# Mutating a nanobody against a Streptomyces TetR/AcrR family regulator

The target was a TetR/AcrR family transcriptional regulator C-terminal ligand-binding domain-containing protein from an unclassified Streptomyces.

Target sequence: MLDIDIPDTGSLRGDLIALTEQVAALVTGVRTRAVVRALASGTGLADDELAALARDFFADRFAREQPVFARAAARGELPPGADPKLLLDLIAGAVWVRAVLRNEPVPPGFAAAVVDGVLPGTG

Starting nanobody, numbered sequentially along the chain: QVQLVESGGGLVQPGGSLRLSCAASGSISSFVAIGWYRQAPGEQRESVASMTGDGEPVYADSVKGRFTISRDNAKNTVALQMNSLKPEDTAVYYCHAVVDEGGRWDQYWGQGTQVTVSS

Co-folded model of the target and the binder:
Amino acid sequence: MLDIDIPDTGSLRGDLIALTEQVAALVTGVRTRAVVRALASGTGLADDELAALARDFFADRFAREQPVFARAAARGELPPGADPKLLLDLIAGAVWVRAVLRNEPVPPGFAAAVVDGVLPGTG
Amino acid sequence: QVQLVESGGGLVQPGGSLRLSCAASGSISSFVAIGWYRQAPGEQRESVASMTGDGEPVYADSVKGRFTISRDNAKNTVALQMNSLKPEDTAVYYCHAVVDEGGRWDQYWGQGTQVTVSS
Repeated sequence: MLDIDIPDTGSLRGDLIALTEQVAALVTGVRTRAVVRALASGTGLADDELAALARDFFADRFAREQPVFARAAARGELPPGADPKLLLDLIAGAVWVRAVLRNEPVPPGFAAAVVDGVLPGTG
Repeated sequence: QVQLVESGGGLVQPGGSLRLSCAASGSISSFVAIGWYRQAPGEQRESVASMTGDGEPVYADSVKGRFTISRDNAKNTVALQMNSLKPEDTAVYYCHAVVDEGGRWDQYWGQGTQVTVSS
């Protein structure tokens, strides 16, 4: 349910848009948003098992997303000095600020706009 | 920190073959990717063939079926076998590596080796 399918669209841009859309779906989805937001808030719940799940979820997601960037590097699409963890933080962060902190809809085209904002050639 | 040294360039007739080699100072099995770019005069540098850490090759469309990338972890080298060469393949060929250095993926380049395909 909280699992993320790692995209392989043939381009870094397409893959990052797909990942951004999946993040948005998780944090806004009727069946997933409460669990995802609880995991993100970290500990403070009565159950150490949930804190361990949160750590495992986020660590596993990051490790599984690395192939997106390795394929991009092999295709010559990797920006100079790229920091994949930072890039993922930026795109996920934009979704969380919009959807969770401001509690606003994620409009059509938001994922593409975010990705274009963090990749070279958009500035 | 990573040094890359190319060899094997030269002059060859159309339809001929060349084998480029790249020696790396770091362990290539630990690189995110290693491979080859080329740059013809007045053009931008373009990716030719690359190999990720998993060993999966990626080729530019213009060279598929003619070029083969391979690596030798024991010799710490990556090679590009170039067959059925065309004048449009004339360029300086650069070895290129992507290395994960504490979360930043830094890129390293060799000095280049000239390949000239001419009658």

All structures and binding outcomes here are computed predictions, and none comes from an assay.

## Thr52 to Gln

Mutating the binder's Thr52 to Gln lowered predicted affinity relative to the starting design, which served as the first reference. Thr52, in CDR2, had rested against Ala70 on a target helix, whereas the mutant could not be placed reliably. An alanine side chain offers only a methyl group, which probably suited compact threonine better than long, polar glutamine.

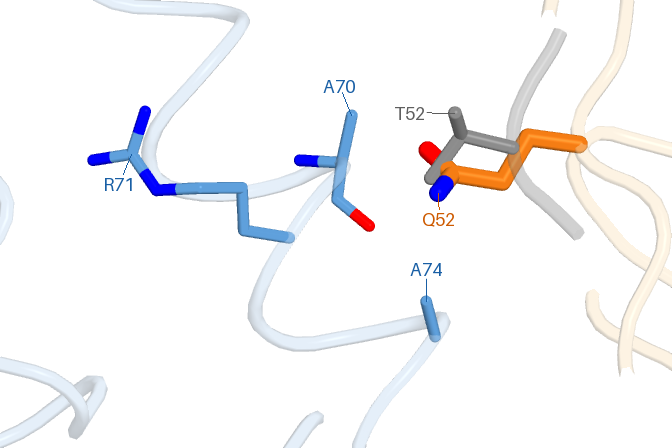
Thr52 to Gln near the target's Ala70, Arg71 and Ala74, with the old side chain in gray, the new one in orange and target residues in blue. The close-ups each come from a single predicted structure, whose polar contacts are dashed; the text follows the consensus of the predictions, so the two can differ.

## Arg104 to Phe

Changing Arg104 to Phe in CDR3 brought a large predicted loss. The arginine had lain against Gly81 in a target loop, and the new design had no dependable binding geometry. Glycine leaves backbone exposed, so a flexible, charged side chain may have been a better neighbor than a rigid, nonpolar ring.

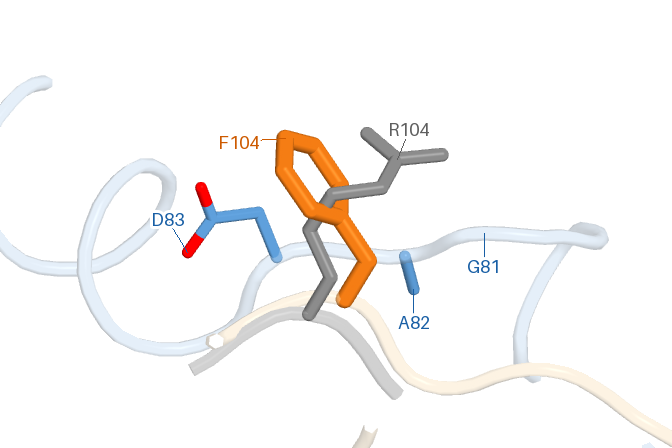
Arg104 to Phe, with the target's Gly81, Ala82 and Asp83.

## Gly103 to Ser

With Gly103 mutated to Ser, predicted affinity fell. This CDR3 glycine had only grazed the target's Ala82, Asp83 and Pro84, and the mutant's placement was uncertain. Such faint contacts did not explain the loss. Glycine can adopt backbone angles that strain other residues, so it may have been needed to shape the loop.

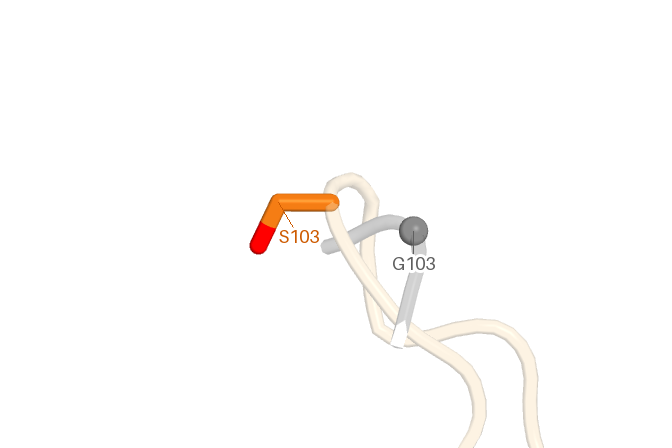
Gly103 to Ser, with no target residue near enough to be drawn.

## Val98 to Ser

The mutation of Val98 to Ser also gave a predicted loss. Val98, in CDR3, had pressed against Ala73 on the target helix, but no trustworthy complex emerged with serine. Being smaller and polar, serine probably could not reproduce valine's close nonpolar fit.

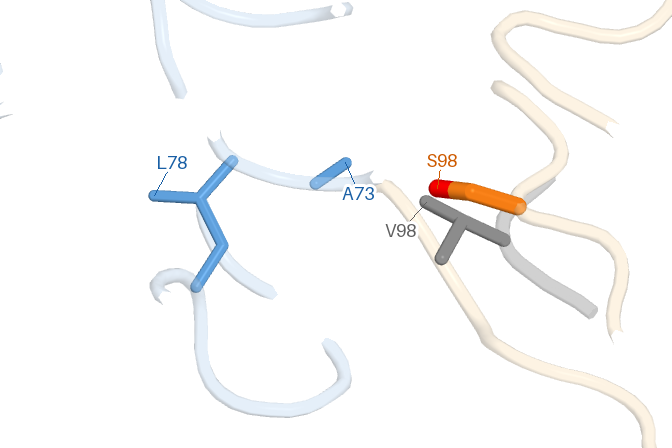
Val98 to Ser beside the target's Ala73 and Leu78.

## Gln107 to Tyr

Replacing Gln107 with Tyr left predicted affinity about the same. The CDR3 glutamine had formed a hydrogen bond with the backbone of the target's Leu78. Tyrosine kept that bond and also leaned on Pro80. Aromatic rings often pair well with proline, but the extra contact brought no clear benefit, and the reference was unchanged.

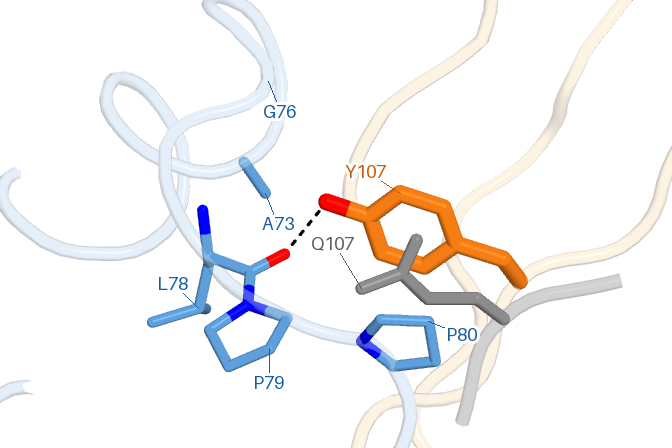
Gln107 to Tyr, with the target's Ala73, Gly76, Leu78, Pro79 and Pro80.

## Val98 to Leu

Predicted affinity fell sharply when Val98 was changed to Leu. Valine's contact with the target's Ala73 gave way to an arrangement too uncertain to interpret. Leucine is hydrophobic too, but it is longer and branches farther from the backbone. Together with the serine result, this suggested that size and shape mattered here along with polarity.

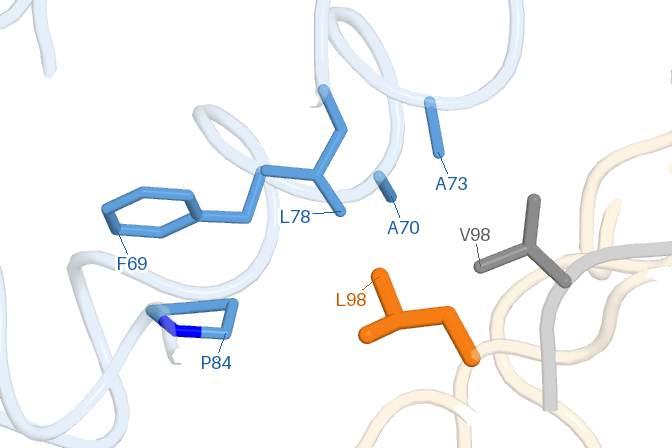
Val98 to Leu among the target's Phe69, Ala70, Ala73, Leu78 and Pro84.

## Ala33 to Phe

Mutating Ala33 to Phe in CDR1 produced a large predicted loss. The binder's alanine had sat directly against the target's Ala73, and the mutant had no well-defined position on the target. Two alanines in contact bring their backbones close together, which likely left no room for a phenyl ring.

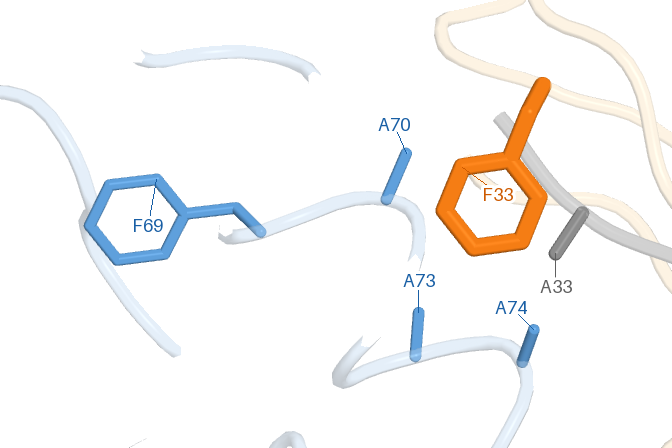
Ala33 to Phe facing the target's Phe69, Ala70, Ala73 and Ala74.

## Val98 to Glu

For Val98 to Glu, the result was a fall in predicted affinity. The modelled complex was again unreliable, so no new contacts could be read from it. Putting a carboxylate against the target's Ala73 would probably cost it water without supplying a charged partner. Smaller, larger and charged replacements had now all fared worse than valine.

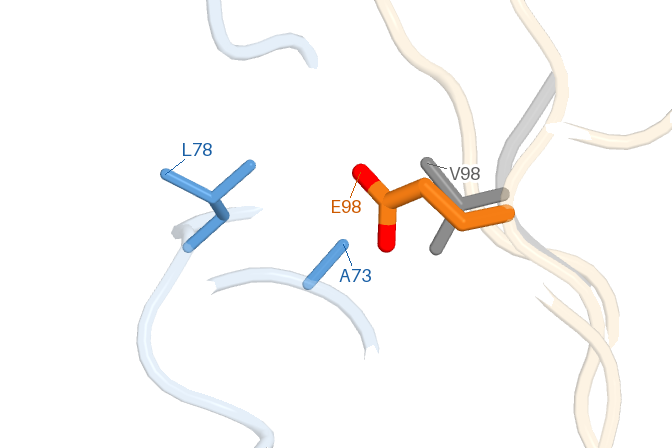
Val98 to Glu, with the target's Ala73 and Leu78.

## Gln107 to His

Changing Gln107 to His raised predicted affinity, and this design became the reference. Histidine preserved the hydrogen bond to the backbone of the target's Leu78 while lying against both Pro79 and Pro80. Next door, the binder's Asp106 gained a hydrogen bond to the backbone of the target's Gly81.

Tyrosine had reached Pro80 without engaging Pro79. The smaller histidine ring may have fitted this loop more closely, although the neighboring bond could also have contributed.

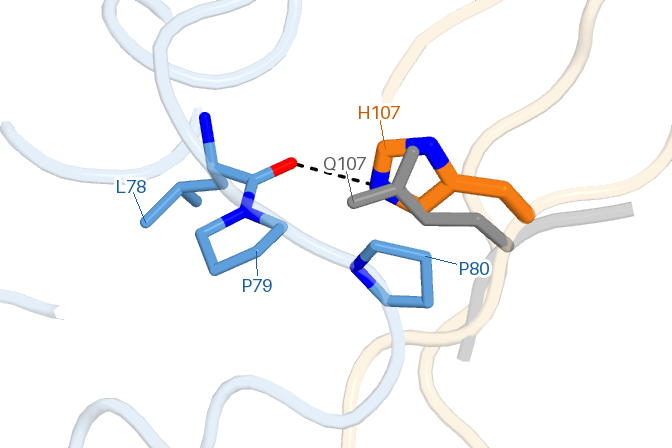
Gln107 to His alongside the target's Leu78, Pro79 and Pro80.

## Asp106 to Ile

On the reference carrying His107, the mutation Asp106 to Ile caused a steep fall in predicted affinity. This CDR3 aspartate had made the new hydrogen bond to the target's Gly81, and the isoleucine design could not be positioned with confidence. A branched, hydrophobic residue may have been ill-suited to this polar spot or may have distorted CDR3. The result did not show that the bond itself was essential.

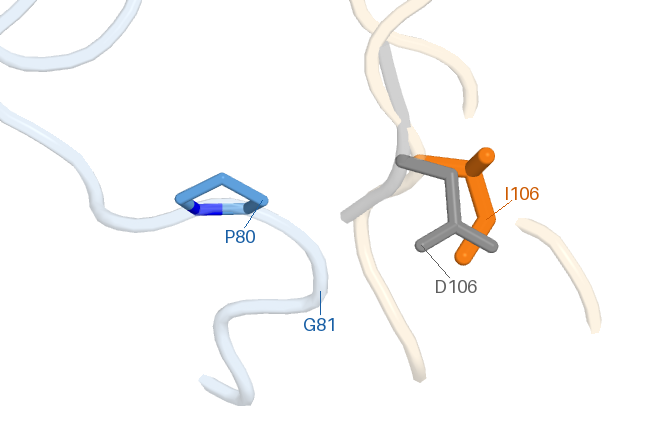
Asp106 to Ile near the target's Pro80 and Gly81.

## Val58 to Phe

A predicted gain followed the mutation of Val58 to Phe, which was carried forward with His107 in the new reference. Val58, in CDR2, had touched the target's Ala74 and Arg75. Phenylalanine kept these contacts and extended to Arg71, which also formed a new salt bridge with the binder's Glu56.

Arginine's long stem and flat, charged tip both make good partners for an aromatic ring. The ring may also have steadied Arg71 for the salt bridge, but the two effects could not be separated.

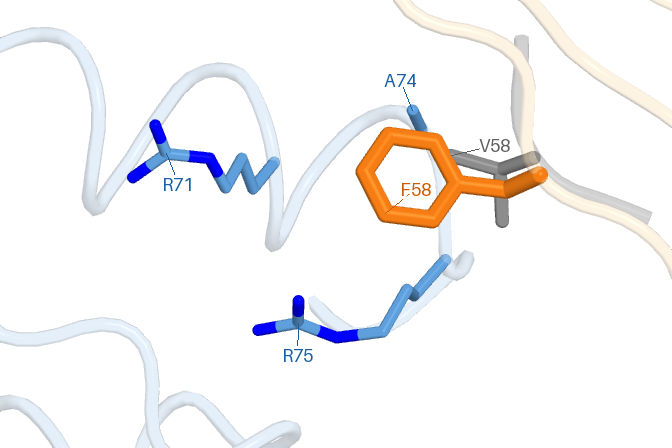
Val58 to Phe against the target's Arg71, Ala74 and Arg75.

## Gly103 to Phe

Replacing Gly103 with Phe led to a large predicted loss. Where glycine had brushed the target's Ala82, Asp83 and Pro84, phenylalanine only skimmed Asp83. Elsewhere, the binder's Glu56 lost its salt bridge to Arg71, Asp106 lost its hydrogen bond to Gly81, and His107 came away from Pro79.

Such scattered changes suggested a shift in CDR3 or in the seating of the whole nanobody. Like the serine result, this was consistent with a structural role for glycine.

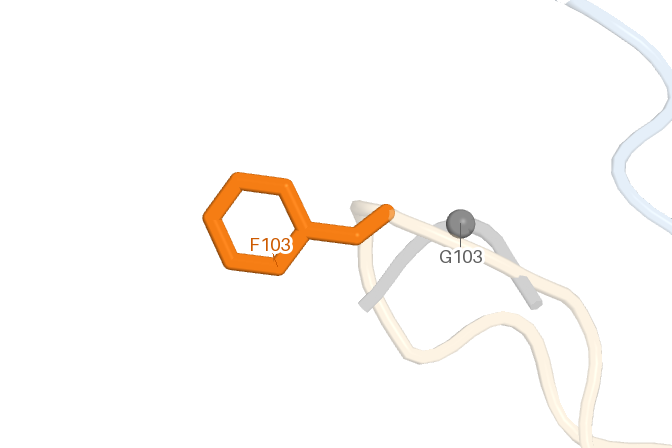
Gly103 to Phe, with no target residue within drawing range.

## Trp105 to Tyr

Predicted affinity rose when Trp105 was mutated to Tyr, making this design the reference. In the previous reference, the CDR3 tryptophan had nestled among the target's Gln66, Phe69, Ala70, Ala73, Leu78 and Pro84, while its backbone made hydrogen bonds to the backbones of Gly81 and Ala82.

Tyrosine retained those backbone bonds and the packing against Phe69, Ala73, Leu78 and Pro84. It gave up Ala70 but formed a hydrogen bond with Gln66. A ring tipped with a hydroxyl plausibly suited this hydrophobic patch with its polar edge. The binder's Asp106 lost its bond to Gly81, so that bond was not required for a predicted gain.

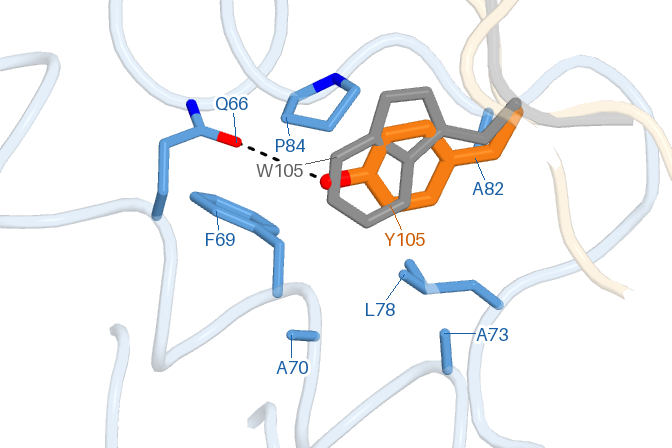
Trp105 to Tyr amid the target's Gln66, Phe69, Ala70, Ala73, Leu78, Ala82 and Pro84.

## Arg104 to Lys

The change from Arg104 to Lys made little difference to predicted affinity and was not kept. In the reference, arginine had a hydrogen bond to the backbone of the target's Gly81, while lysine lay against Asp83 instead. Given the loss with phenylalanine on the starting design, a flexible, positive side chain seemed to matter more than either particular contact.

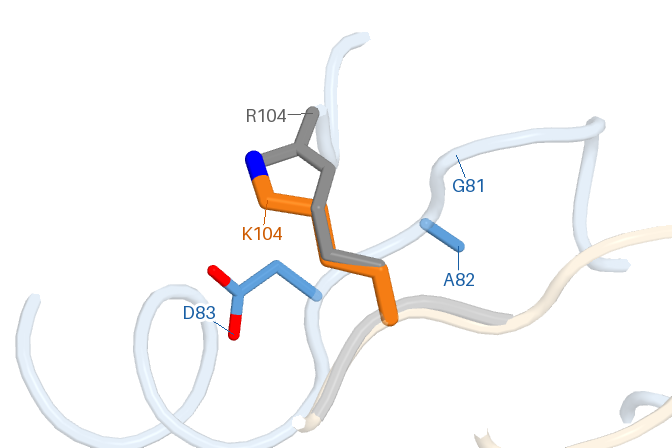
Arg104 to Lys next to the target's Gly81, Ala82 and Asp83.

## Ser50 to Asn

Mutating Ser50 to Asn in CDR2 left predicted affinity roughly level, and the reference stood. Both residues touched the target's Ala74 and formed a hydrogen bond with its backbone, so the amide apparently did the hydroxyl's job. The binder's Tyr105 lost contact with Ala73, at no evident net cost.

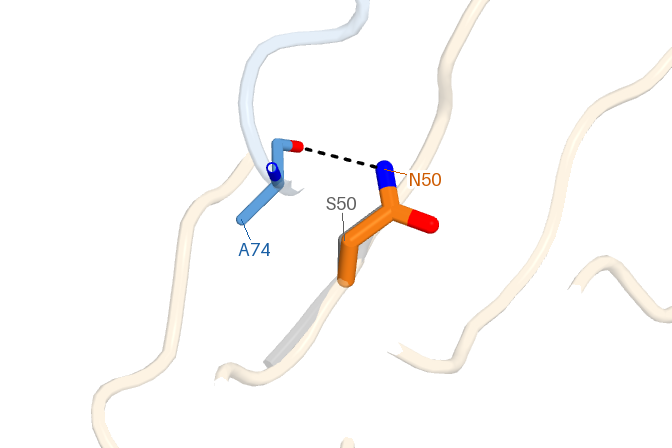
Ser50 to Asn beside the target's Ala74.

## The resulting nanobody

The best design combined Gln107 to His, Val58 to Phe and Trp105 to Tyr. It showed a large predicted gain over the start, with a confidently modelled interface.

Final sequence: QVQLVESGGGLVQPGGSLRLSCAASGSISSFVAIGWYRQAPGEQRESVASMTGDGEPFYADSVKGRFTISRDNAKNTVALQMNSLKPEDTAVYYCHAVVDEGGRYDHYWGQGTQVTVSS

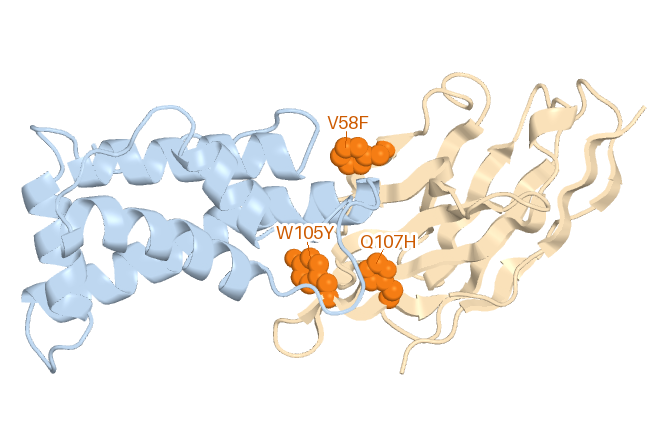
The whole final complex, with the target in pale blue, the binder in pale orange and the side chains that differ from the start as orange spheres.

## What the predictions favor against this target

Against the target's helical Ala70, Ala73 and Ala74, the predictions favored compact binder residues: Ala33, Thr52 and Val98, accompanied by the unvaried Val32. Position 50 accepted serine or asparagine, either of which could bond to the Ala74 backbone.

Rings were favored where the target offered a matching surface. Phe58 lay against Arg71 and Arg75, with Glu56 pairing with Arg71, although Glu56 also sat near the like-charged Asp8 of the target. Tyr105 covered the patch around Phe69, Leu78 and Pro84, bonded to Gln66 and joined backbone to backbone with Gly81 and Ala82. His107 combined a bond to the Leu78 backbone with packing on Pro79 and Pro80.

Elsewhere in CDR3, the predictions favored glycine at 103, arginine or lysine at 104, and aspartate over isoleucine at 106. They argued against lengthening the side chains at 33, 52 and 98, making position 98 polar, adding a side chain at 103, and putting hydrophobic bulk at 104 or 106.